Student: The target is a DUF2218 domain-containing protein from Actinomycetes. The site is a helical surface crowded with arginine and histidine, with a few acids among them and a short loop alongside. What does a surface like that ask of an antibody? These are the sequences in question.
Target: MTNTATATVATTAAPRYAKQLASHLGRRSEIKEIGEDIAIVLTVGECRLHSTPEALELTATADTEEDLKTVTRVVGSHLERFGQRNELAVDWNY
Starting antibody, VH and VL: VH: QVQLQQSGDDLVKPGASVKLSCKASGYTFDDDFFDWIKQRPGQGLEWIGRIFPGFDWIYYNEIFKGKATLTVDISSSTAYIQLSSLSSEDSAVYFCARGNILNPRMEYWGQGTSVTVSS VL: DIQMTQSPASLSASVGETVTITCRTSGDVRGYVAWYQQKQGKSPQLLVYNANKLADGVPSRFSGSGSVTQYTLKISSLQPEDFGNYYCQHYRSTPPTFGGGTKVEIK

Co-folded model of the target and the binder:
Amino acid sequence: MTNTATATVATTAAPRYAKQLASHLGRRSEIKEIGEDIAIVLTVGECRLHSTPEALELTATADTEEDLKTVTRVVGSHLERFGQRNELAVDWNY
Amino acid sequence: QVQLQQSGDDLVKPGASVKLSCKASGYTFDDDFFDWIKQRPGQGLEWIGRIFPGFDWIYYNEIFKGKATLTVDISSSTAYIQLSSLSSEDSAVYFCARGNILNPRMEYWGQGTSVTVSS
Amino acid sequence: DIQMTQSPASLSASVGETVTITCRTSGDVRGYVAWYQQKQGKSPQLLVYNANKLADGVPSRFSGSGSVTQYTLKISSLQPEDFGNYYCQHYRSTPPTFGGGTKVEIK
Repeated sequence: MTNTATATVATTAAPRYAKQLASHLGRRSEIKEIGEDIAIVLTVGECRLHSTPEALELTATADTEEDLKTVTRVVGSHLERFGQRNELAVDWNY
Repeated sequence: QVQLQQSGDDLVKPGASVKLSCKASGYTFDDDFFDWIKQRPGQGLEWIGRIFPGFDWIYYNEIFKGKATLTVDISSSTAYIQLSSLSSEDSAVYFCARGNILNPRMEYWGQGTSVTVSS
Repeated sequence: DIQMTQSPASLSASVGETVTITCRTSGDVRGYVAWYQQKQGKSPQLLVYNANKLADGVPSRFSGSGSVTQYTLKISSLQPEDFGNYYCQHYRSTPPTFGGGTKVEIK
């Protein structure tokens, strides 16, 4: 059974943030390019990043609710750190 | 290199509590965790739980909920495990280990702390 | 939770022999398997991760393989310093679990 969470982060810099996440997390995880989307593949789940002109859209998946929280916390906290100057907040819908 | 220094061995009475420490030094990576692992004499390895110094989240093995409490002091880079209501089943060596959440193999291990619960 | 069934529980071999230790998992762990060596009185040390990657400083006589639910640690040309206990572990999901261990004795 797949557990899913989503977030939409309002920004006009979505491609830059997506590249920052991929560059940082790709040091220890697999990064897949799917069309214009990026998937960050962690051991316990993954997160797909979709950029639009107005937002970075995140879709996290995992086999359990606990592992889903791991994926969302890892991706969300790094994105919030990168966007700290602009007060980005990542609010997940579970 | 990352080094993990654990507190000294303890002899404790049944029903008491004990608090063990694991101090990390050297270079560490973002998103590193502390794990605690139990090994009873002549037995295998049993995962107790995981705590993340950079986040306020903890995972417990279900069988250790109520027995173990994990904490961390970020300023000293020291993780703690408190074991409550001690019985002979709690006599074991307790290891701490570190790894990174992105690929969470246990890359670095402390030397272990032996806890003996007297009868 | 995913269970790790490790075999054999013990084995004896001479210096120079090749030995093989196997772990079977109760579910697909996608190669997220580590192997640890624990010498008597010491802490475990990482040997292999991601099924087939050697940890830094580990001699090339150690190798890992496997996929899906079956994983193997091979020790070629066994040396006197290789005796001790070996444990597999998956980290595909939480909780990570260990195999029961294999005691390797040198004749």

Tutor: It poses a problem of charge. Arginines attract acids and repel other bases, but their long, flat side chains can also lie against aromatic rings. The target's own acids reverse the charge rule locally. So each binder position has to be tested for whether charge, shape or polarity matters there. Structures and effects here are all computed: each effect is read from the interface score of a structure prediction model, and nothing is measured. Numbering simply runs along each chain.

Student: The first round makes three replacements: proline in place of VH Asp31 in CDR1, threonine in place of VH Asn100 in CDR3, and phenylalanine in place of VL Ser93 in CDR3. How does the trio fare?

Tutor: It is far inferior by the score, so the parent stays as it is. In the parent, Asp31 hydrogen-bonds to the target's His78, Asn100 packs against its Arg28, and Ser93 only grazes Val44 and Asp67. The model finds no placement of the new side chains that can be trusted. Proline cannot replace the lost side-chain hydrogen bond, which may contribute, but the three effects cannot be separated.

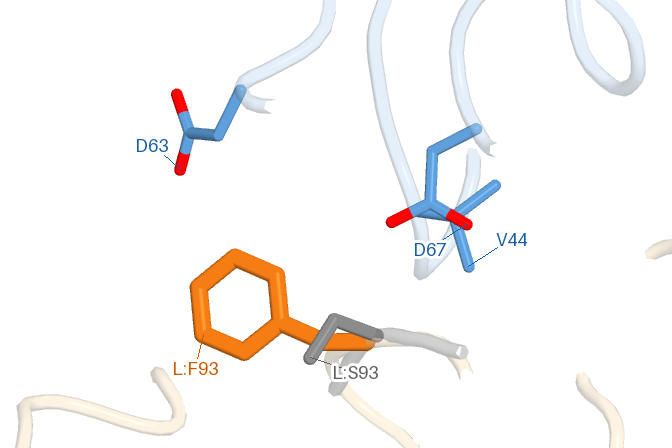
Phenylalanine in place of VL Ser93, with the old side chain in gray, the new one in orange and target residues Val44, Asp63 and Asp67 in blue. Dashes in these pictures mark polar contacts in a single prediction; the text follows the consensus of the predictions, so the two can differ.

Student: Next is a single replacement, leucine in place of VL Tyr91, also in CDR3. Both side chains are sizeable and largely hydrophobic. Does that suffice?

Tutor: No; predicted affinity decreases sharply, and the parent keeps its tyrosine. That tyrosine packs against the target's Thr43, in the loop beside the helices. With leucine, the predicted placement is too uncertain to read. Leucine has no aromatic ring, and that may be what is missed.

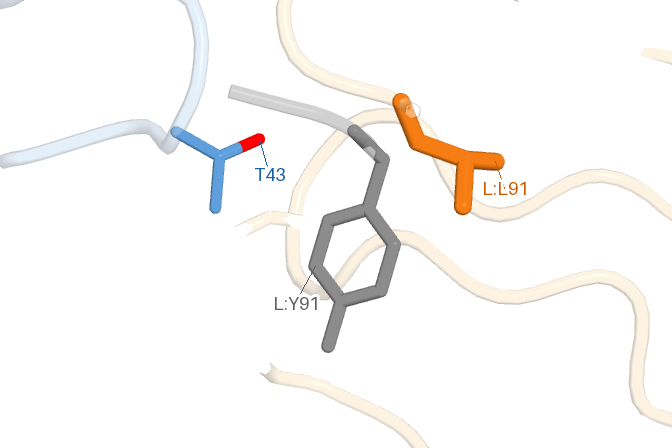
Leucine in place of VL Tyr91, near target residue Thr43.

Student: One position along, threonine in place of VL Arg92 swaps a long, charged side chain for a short, neutral one. What happens?

Tutor: The variant is inferior by the score, so Arg92 stays. The arginine forms a salt bridge with the target's Asp63 and a hydrogen bond to the backbone of Thr43, whereas threonine just brushes Thr43 and Val44. VL Arg30 picks up a hydrogen bond to the Thr43 backbone, and VH Arg105 no longer sits close to the target's Arg28, a like charge. Those changes apparently don't offset the lost charge pairing with Asp63.

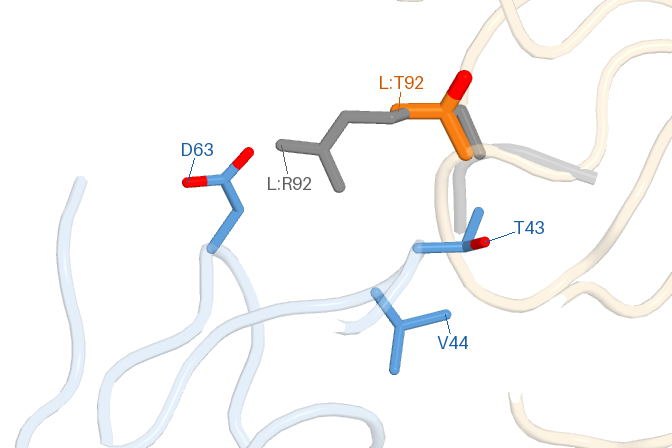
Threonine in place of VL Arg92, with target residues Thr43, Val44 and Asp63.

Student: Then another trio: aspartate in place of VH Trp57 in CDR2, glutamate in place of VH Asn100, and tyrosine in place of VL Arg92. Two new acids facing a basic surface sound plausible.

Tutor: Yet this round is far inferior by the score, and none of it is kept. The parent's Trp57 packs across the target's Lys69, Thr70 and Arg73, Asn100 rests on Arg28, and Arg92 holds Asp63. No reliable placement emerges for the three new side chains. Aspartate is much smaller than tryptophan, so lost coverage is a possible cause, though nothing here isolates it.

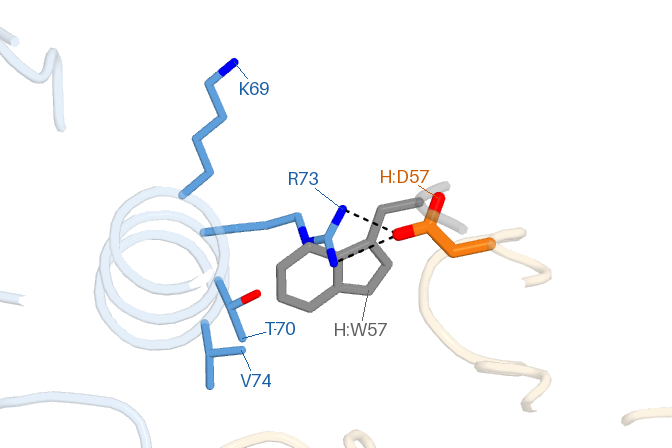
Aspartate in place of VH Trp57, with target residues Lys69, Thr70, Arg73 and Val74.

Student: Back to VH CDR1, with threonine in place of Asp31 and nothing else altered. It gives up an acid near a histidine. What is the verdict?

Tutor: Predicted affinity increases, and Thr31 enters the parent. The old hydrogen bond to the target's His78 goes, and threonine makes only slight contact with Val74 and His78. Its neighbours do more: VH Phe29 now packs on His24 and Arg27 as well as Arg28, and Asp30 adds a hydrogen bond to His78. Elsewhere, side-chain hydrogen bonds from Tyr59 to the Glu66 backbone and from Asn103 to Thr43 are lost. Position 31 lies between two other aspartates, so removing one negative charge may ease repulsion within the loop.

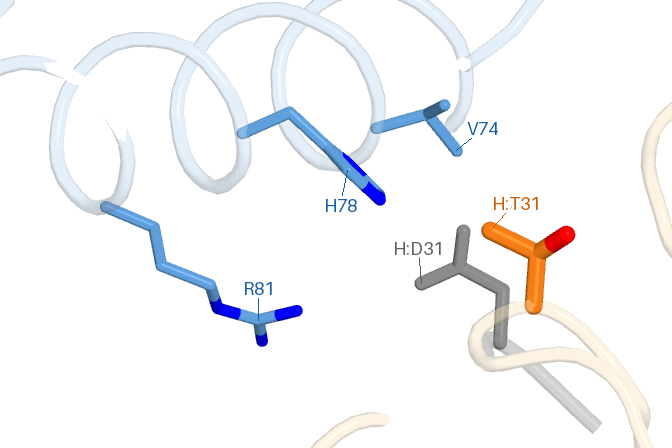
Threonine in place of VH Asp31, with target residues Val74, His78 and Arg81.

Student: With Thr31 in the parent, the next replacement is threonine in place of VH Asn103, in CDR3. Both are small and polar. Does it matter?

Tutor: It does: the variant is inferior by the score, and Asn103 remains. Either side chain makes only light contact with the target's Arg28 and Thr43. VH Asp32 even gains a salt bridge with Arg28, so the listed contacts do not explain the drop.

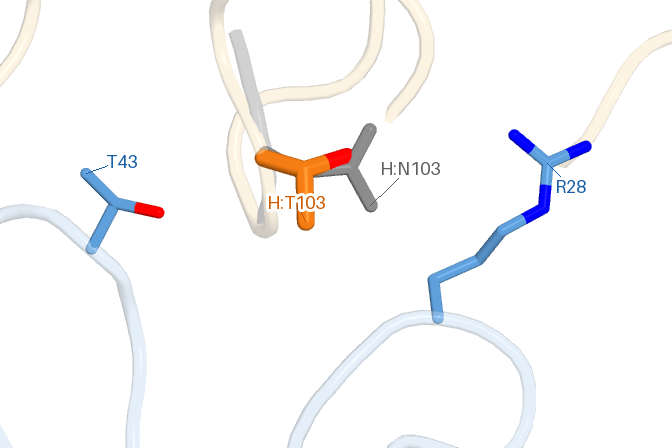
Threonine in place of VH Asn103, with target residues Arg28 and Thr43.

Student: What about isoleucine in place of VH Phe29, in CDR1? It stays hydrophobic but loses the ring.

Tutor: Predicted affinity decreases, so Phe29 stays. The phenylalanine spans the target's His24, Arg27 and Arg28, while isoleucine reaches only Arg28. Nearby, Asp30 loses its hydrogen bond to His24, and Leu102 loses its packing on Ser29 and a backbone hydrogen bond with Thr43. A likely reason is that isoleucine lacks the broad aromatic face that covers all three residues.

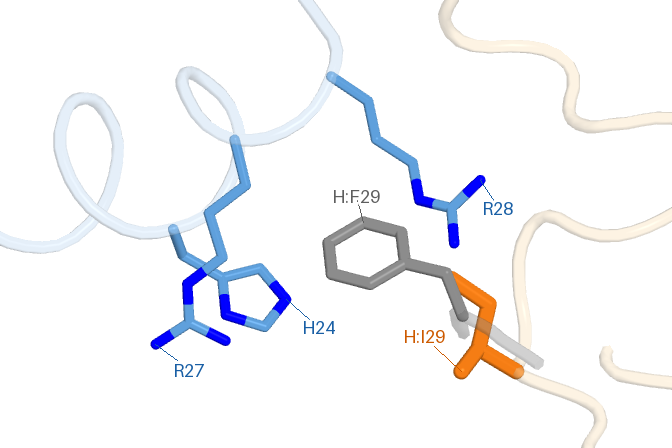
Isoleucine in place of VH Phe29, with target residues His24, Arg27 and Arg28.

Student: And lysine in place of the same Phe29? It is long enough to reach out, but positively charged.

Tutor: Lysine is inferior by the score too, and the parent is unchanged. It holds no lasting contact with the target, and the same neighbouring contacts of Asp30 and Leu102 disappear. A positive charge beside Arg27 and Arg28 probably meets repulsion.

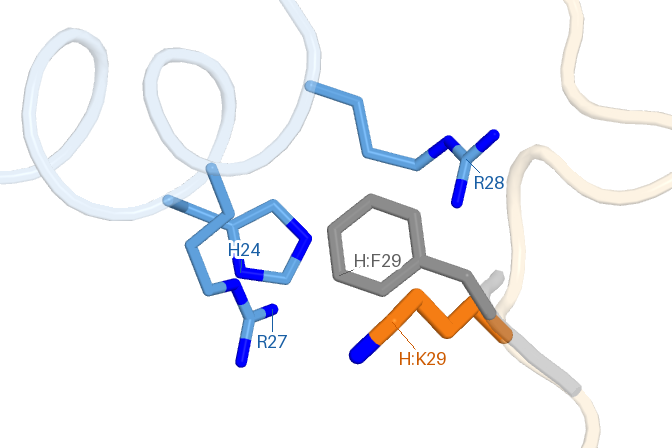
Lysine in place of VH Phe29, with target residues His24, Arg27 and Arg28.

Student: The next round alters three VL residues together: histidine in place of Tyr32 in CDR1, and lysine in place of both Tyr91 and Arg92 in CDR3. Is there any benefit?

Tutor: None; the set is far inferior by the score and is dropped. His32 still packs on the target's Thr43, and Lys92 keeps the salt bridge with Asp63, but Lys91 merely skims Thr43 and Val44 where Tyr91 had packed. VH CDR3 also shifts its contacts: Ile101 gains packing on Leu42 and backbone hydrogen bonds with Thr43, while Leu102 loses its own and Pro104 stops packing there. Losing the ring at 91 may hurt, but the round cannot single it out.

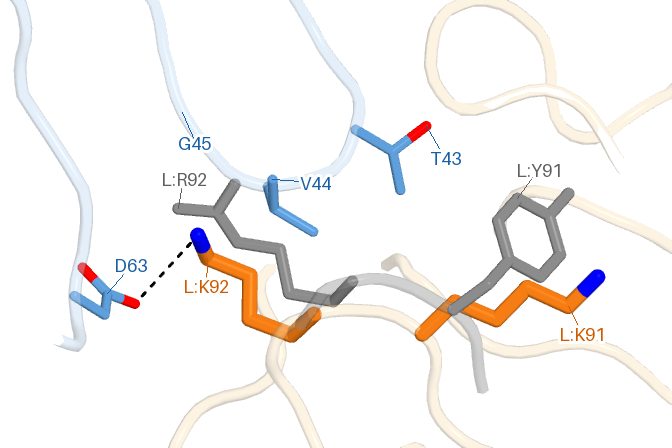
Lysine in place of VL Tyr91 and VL Arg92, with target residues Thr43, Val44, Gly45 and Asp63.

Student: Now isoleucine in place of VH Phe52 in CDR2, asparagine in place of VH Pro104 in CDR3, and threonine in place of VL Arg92 once more. Does the company change anything?

Tutor: This combination is superior by the score, and all three replacements join the parent. Position 52 has no steady target contact before or after, and Asn104 packs on the target's Thr43 as Pro104 did. Thr92 again gives up the pairing with Asp63, while VL Arg30 gains a hydrogen bond to the Thr43 backbone. VH Asn103 gains a backbone hydrogen bond to Thr43, as Leu102 loses one and VL Tyr91 stops packing there. Since Thr92 alone was unfavourable in an earlier parent, its partners or the changed background may compensate; which one does is unresolved.

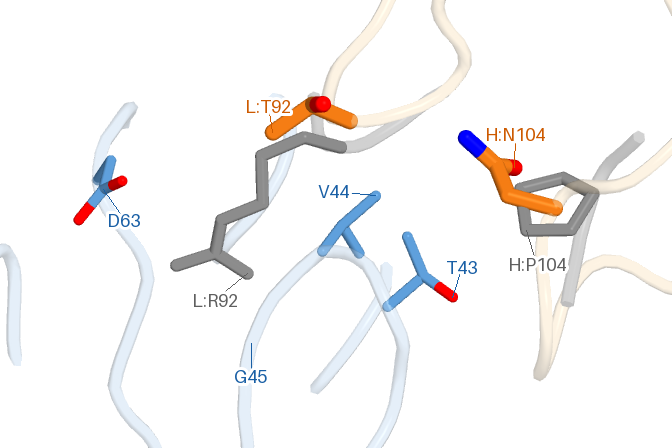
Threonine in place of VL Arg92 and asparagine in place of VH Pro104, with target residues Thr43, Val44, Gly45 and Asp63.

Student: From that parent, tyrosine in place of VL Thr92 brings an aromatic ring to the position. How does it do alone?

Tutor: Predicted affinity falls steeply, and Thr92 stays. Threonine only touches the target's Thr43 and Val44 lightly, whereas tyrosine hydrogen-bonds to Asp63. In exchange, VL Arg30 loses its hydrogen bond to the Thr43 backbone. One polar contact seems not to make up for the other, though that hardly accounts for so large a drop.

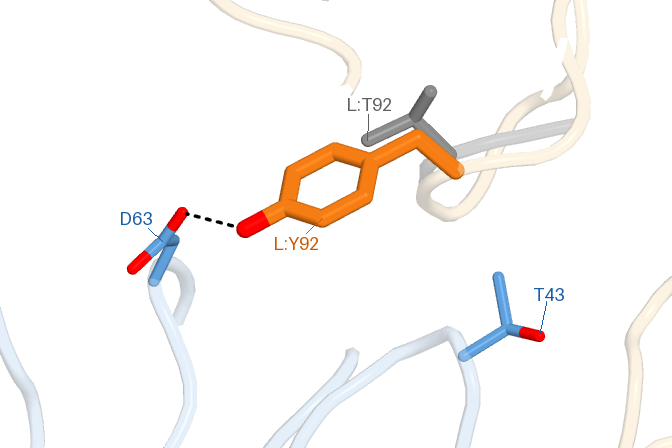
Tyrosine in place of VL Thr92, with target residues Thr43 and Asp63.

Student: Threonine in place of VH Asn103 comes round again, on the updated parent. Same result as before?

Tutor: The opposite: it is now superior by the score, and Thr103 is carried forward. Asparagine and threonine both make the same backbone hydrogen bond to the target's Thr43, so the contacts leave the gain unexplained. What the reversal does show is that a replacement's effect depends on its surroundings.

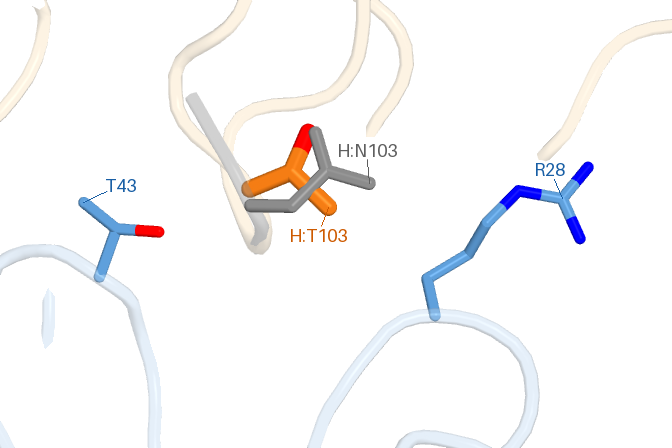
Threonine in place of VH Asn103 on the updated parent, with target residues Arg28 and Thr43.

Student: Phenylalanine in place of VL Tyr32, in CDR1, removes just a hydroxyl. Is it missed?

Tutor: Hardly; the score is essentially level, and the parent keeps Tyr32. Both rings pack on the target's Thr43, which suggests the ring matters here and the hydroxyl adds little.

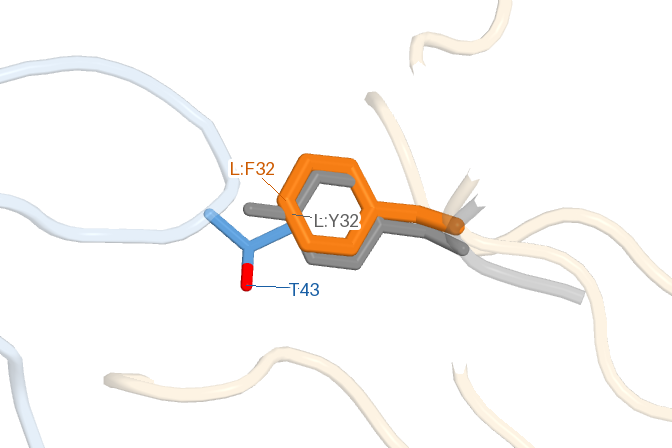
Phenylalanine in place of VL Tyr32, near target residue Thr43.

Student: What if aspartate replaces VH Thr103, placing an acid close to the target's Arg28?

Tutor: Predicted affinity decreases, so Thr103 stays. Aspartate does form a salt bridge with Arg28 and keeps the backbone hydrogen bond to Thr43, and VH Glu107 gains a salt bridge with Arg28 as well. But VH Arg105 moves close to that same arginine, and Asn104 loses its packing on Val44. The new attraction may be offset by the like charges brought together.

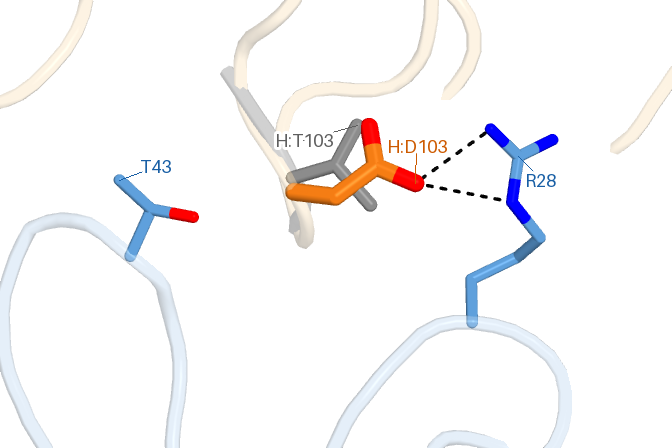
Aspartate in place of VH Thr103, with target residues Arg28 and Thr43.

Student: And aspartate in place of VH Phe29, where the surroundings are basic?

Tutor: That is inferior by the score as well, and Phe29 remains. Aspartate barely meets Arg28, leaving His24 and Arg27 uncovered. VH Leu102 gains a backbone hydrogen bond to Thr43, but Trp57 loses its packing on Ser77. Opposite charge apparently cannot stand in for the ring's coverage.

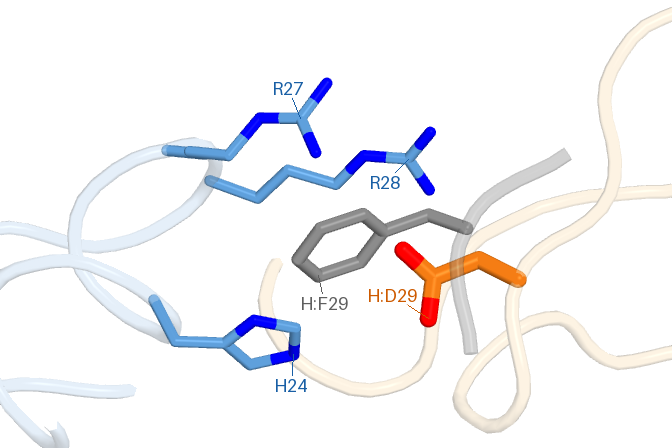
Aspartate in place of VH Phe29, with target residues His24, Arg27 and Arg28.

Student: So which design ends up best?

Tutor: The parent carrying Thr31, Ile52, Thr103 and Asn104 in VH and Thr92 in VL. It is far superior to the starting antibody by the score, though whether it truly binds is unknown.
Best design, VH and VL: VH: QVQLQQSGDDLVKPGASVKLSCKASGYTFDTDFFDWIKQRPGQGLEWIGRIIPGFDWIYYNEIFKGKATLTVDISSSTAYIQLSSLSSEDSAVYFCARGNILTNRMEYWGQGTSVTVSS VL: DIQMTQSPASLSASVGETVTITCRTSGDVRGYVAWYQQKQGKSPQLLVYNANKLADGVPSRFSGSGSVTQYTLKISSLQPEDFGNYYCQHYTSTPPTFGGGTKVEIK

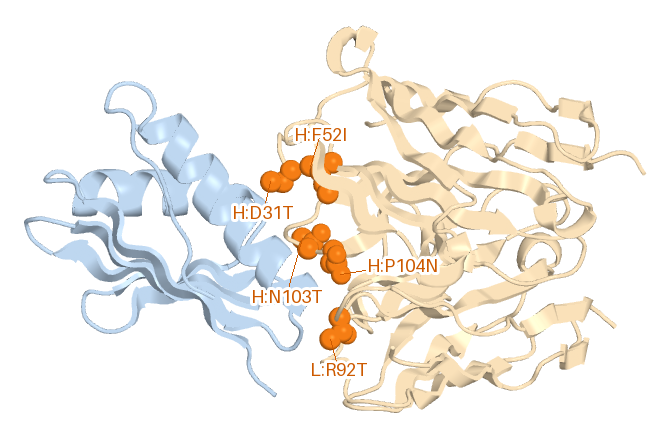
The whole final complex, with the target in pale blue, the binder in pale orange and the side chains that differ from the start as orange spheres.

Student: What, then, does this target want from a binder?

Tutor: The predictions favor an aromatic ring at VH 29, over the target's His24, Arg27 and Arg28; isoleucine, lysine and aspartate all fall short. Beside it, Asp30 is modelled pairing with His24, His78 and Arg81, while threonine is preferred to aspartate at 31. In CDR2, Trp57 covers Arg73, Val74 and Ser77, so a large aromatic looks sensible, though its only replacement came in a group.

In VH CDR3, Leu102 packs among Leu25, Arg28, Ser29 and Leu42, but no round tests it. Position 103 favors a small, polar, uncharged residue, with threonine better than asparagine only in the later parent. Asn104 suits the Thr43 and Val44 loop, with its own share of the gain unproven.

In VL, a ring at 32 suffices, with or without a hydroxyl. Tyrosine looks preferable to leucine at 91, although it no longer packs on Thr43 in the later parent. At 92, threonine works in the final setting, arginine did better in the original one, and tyrosine is best avoided.

Above all, avoid trading broad coverage for charge alone, and don't count salt bridges as proof of progress: Asp103 gained them and still lost ground. Retest a replacement when its surroundings change.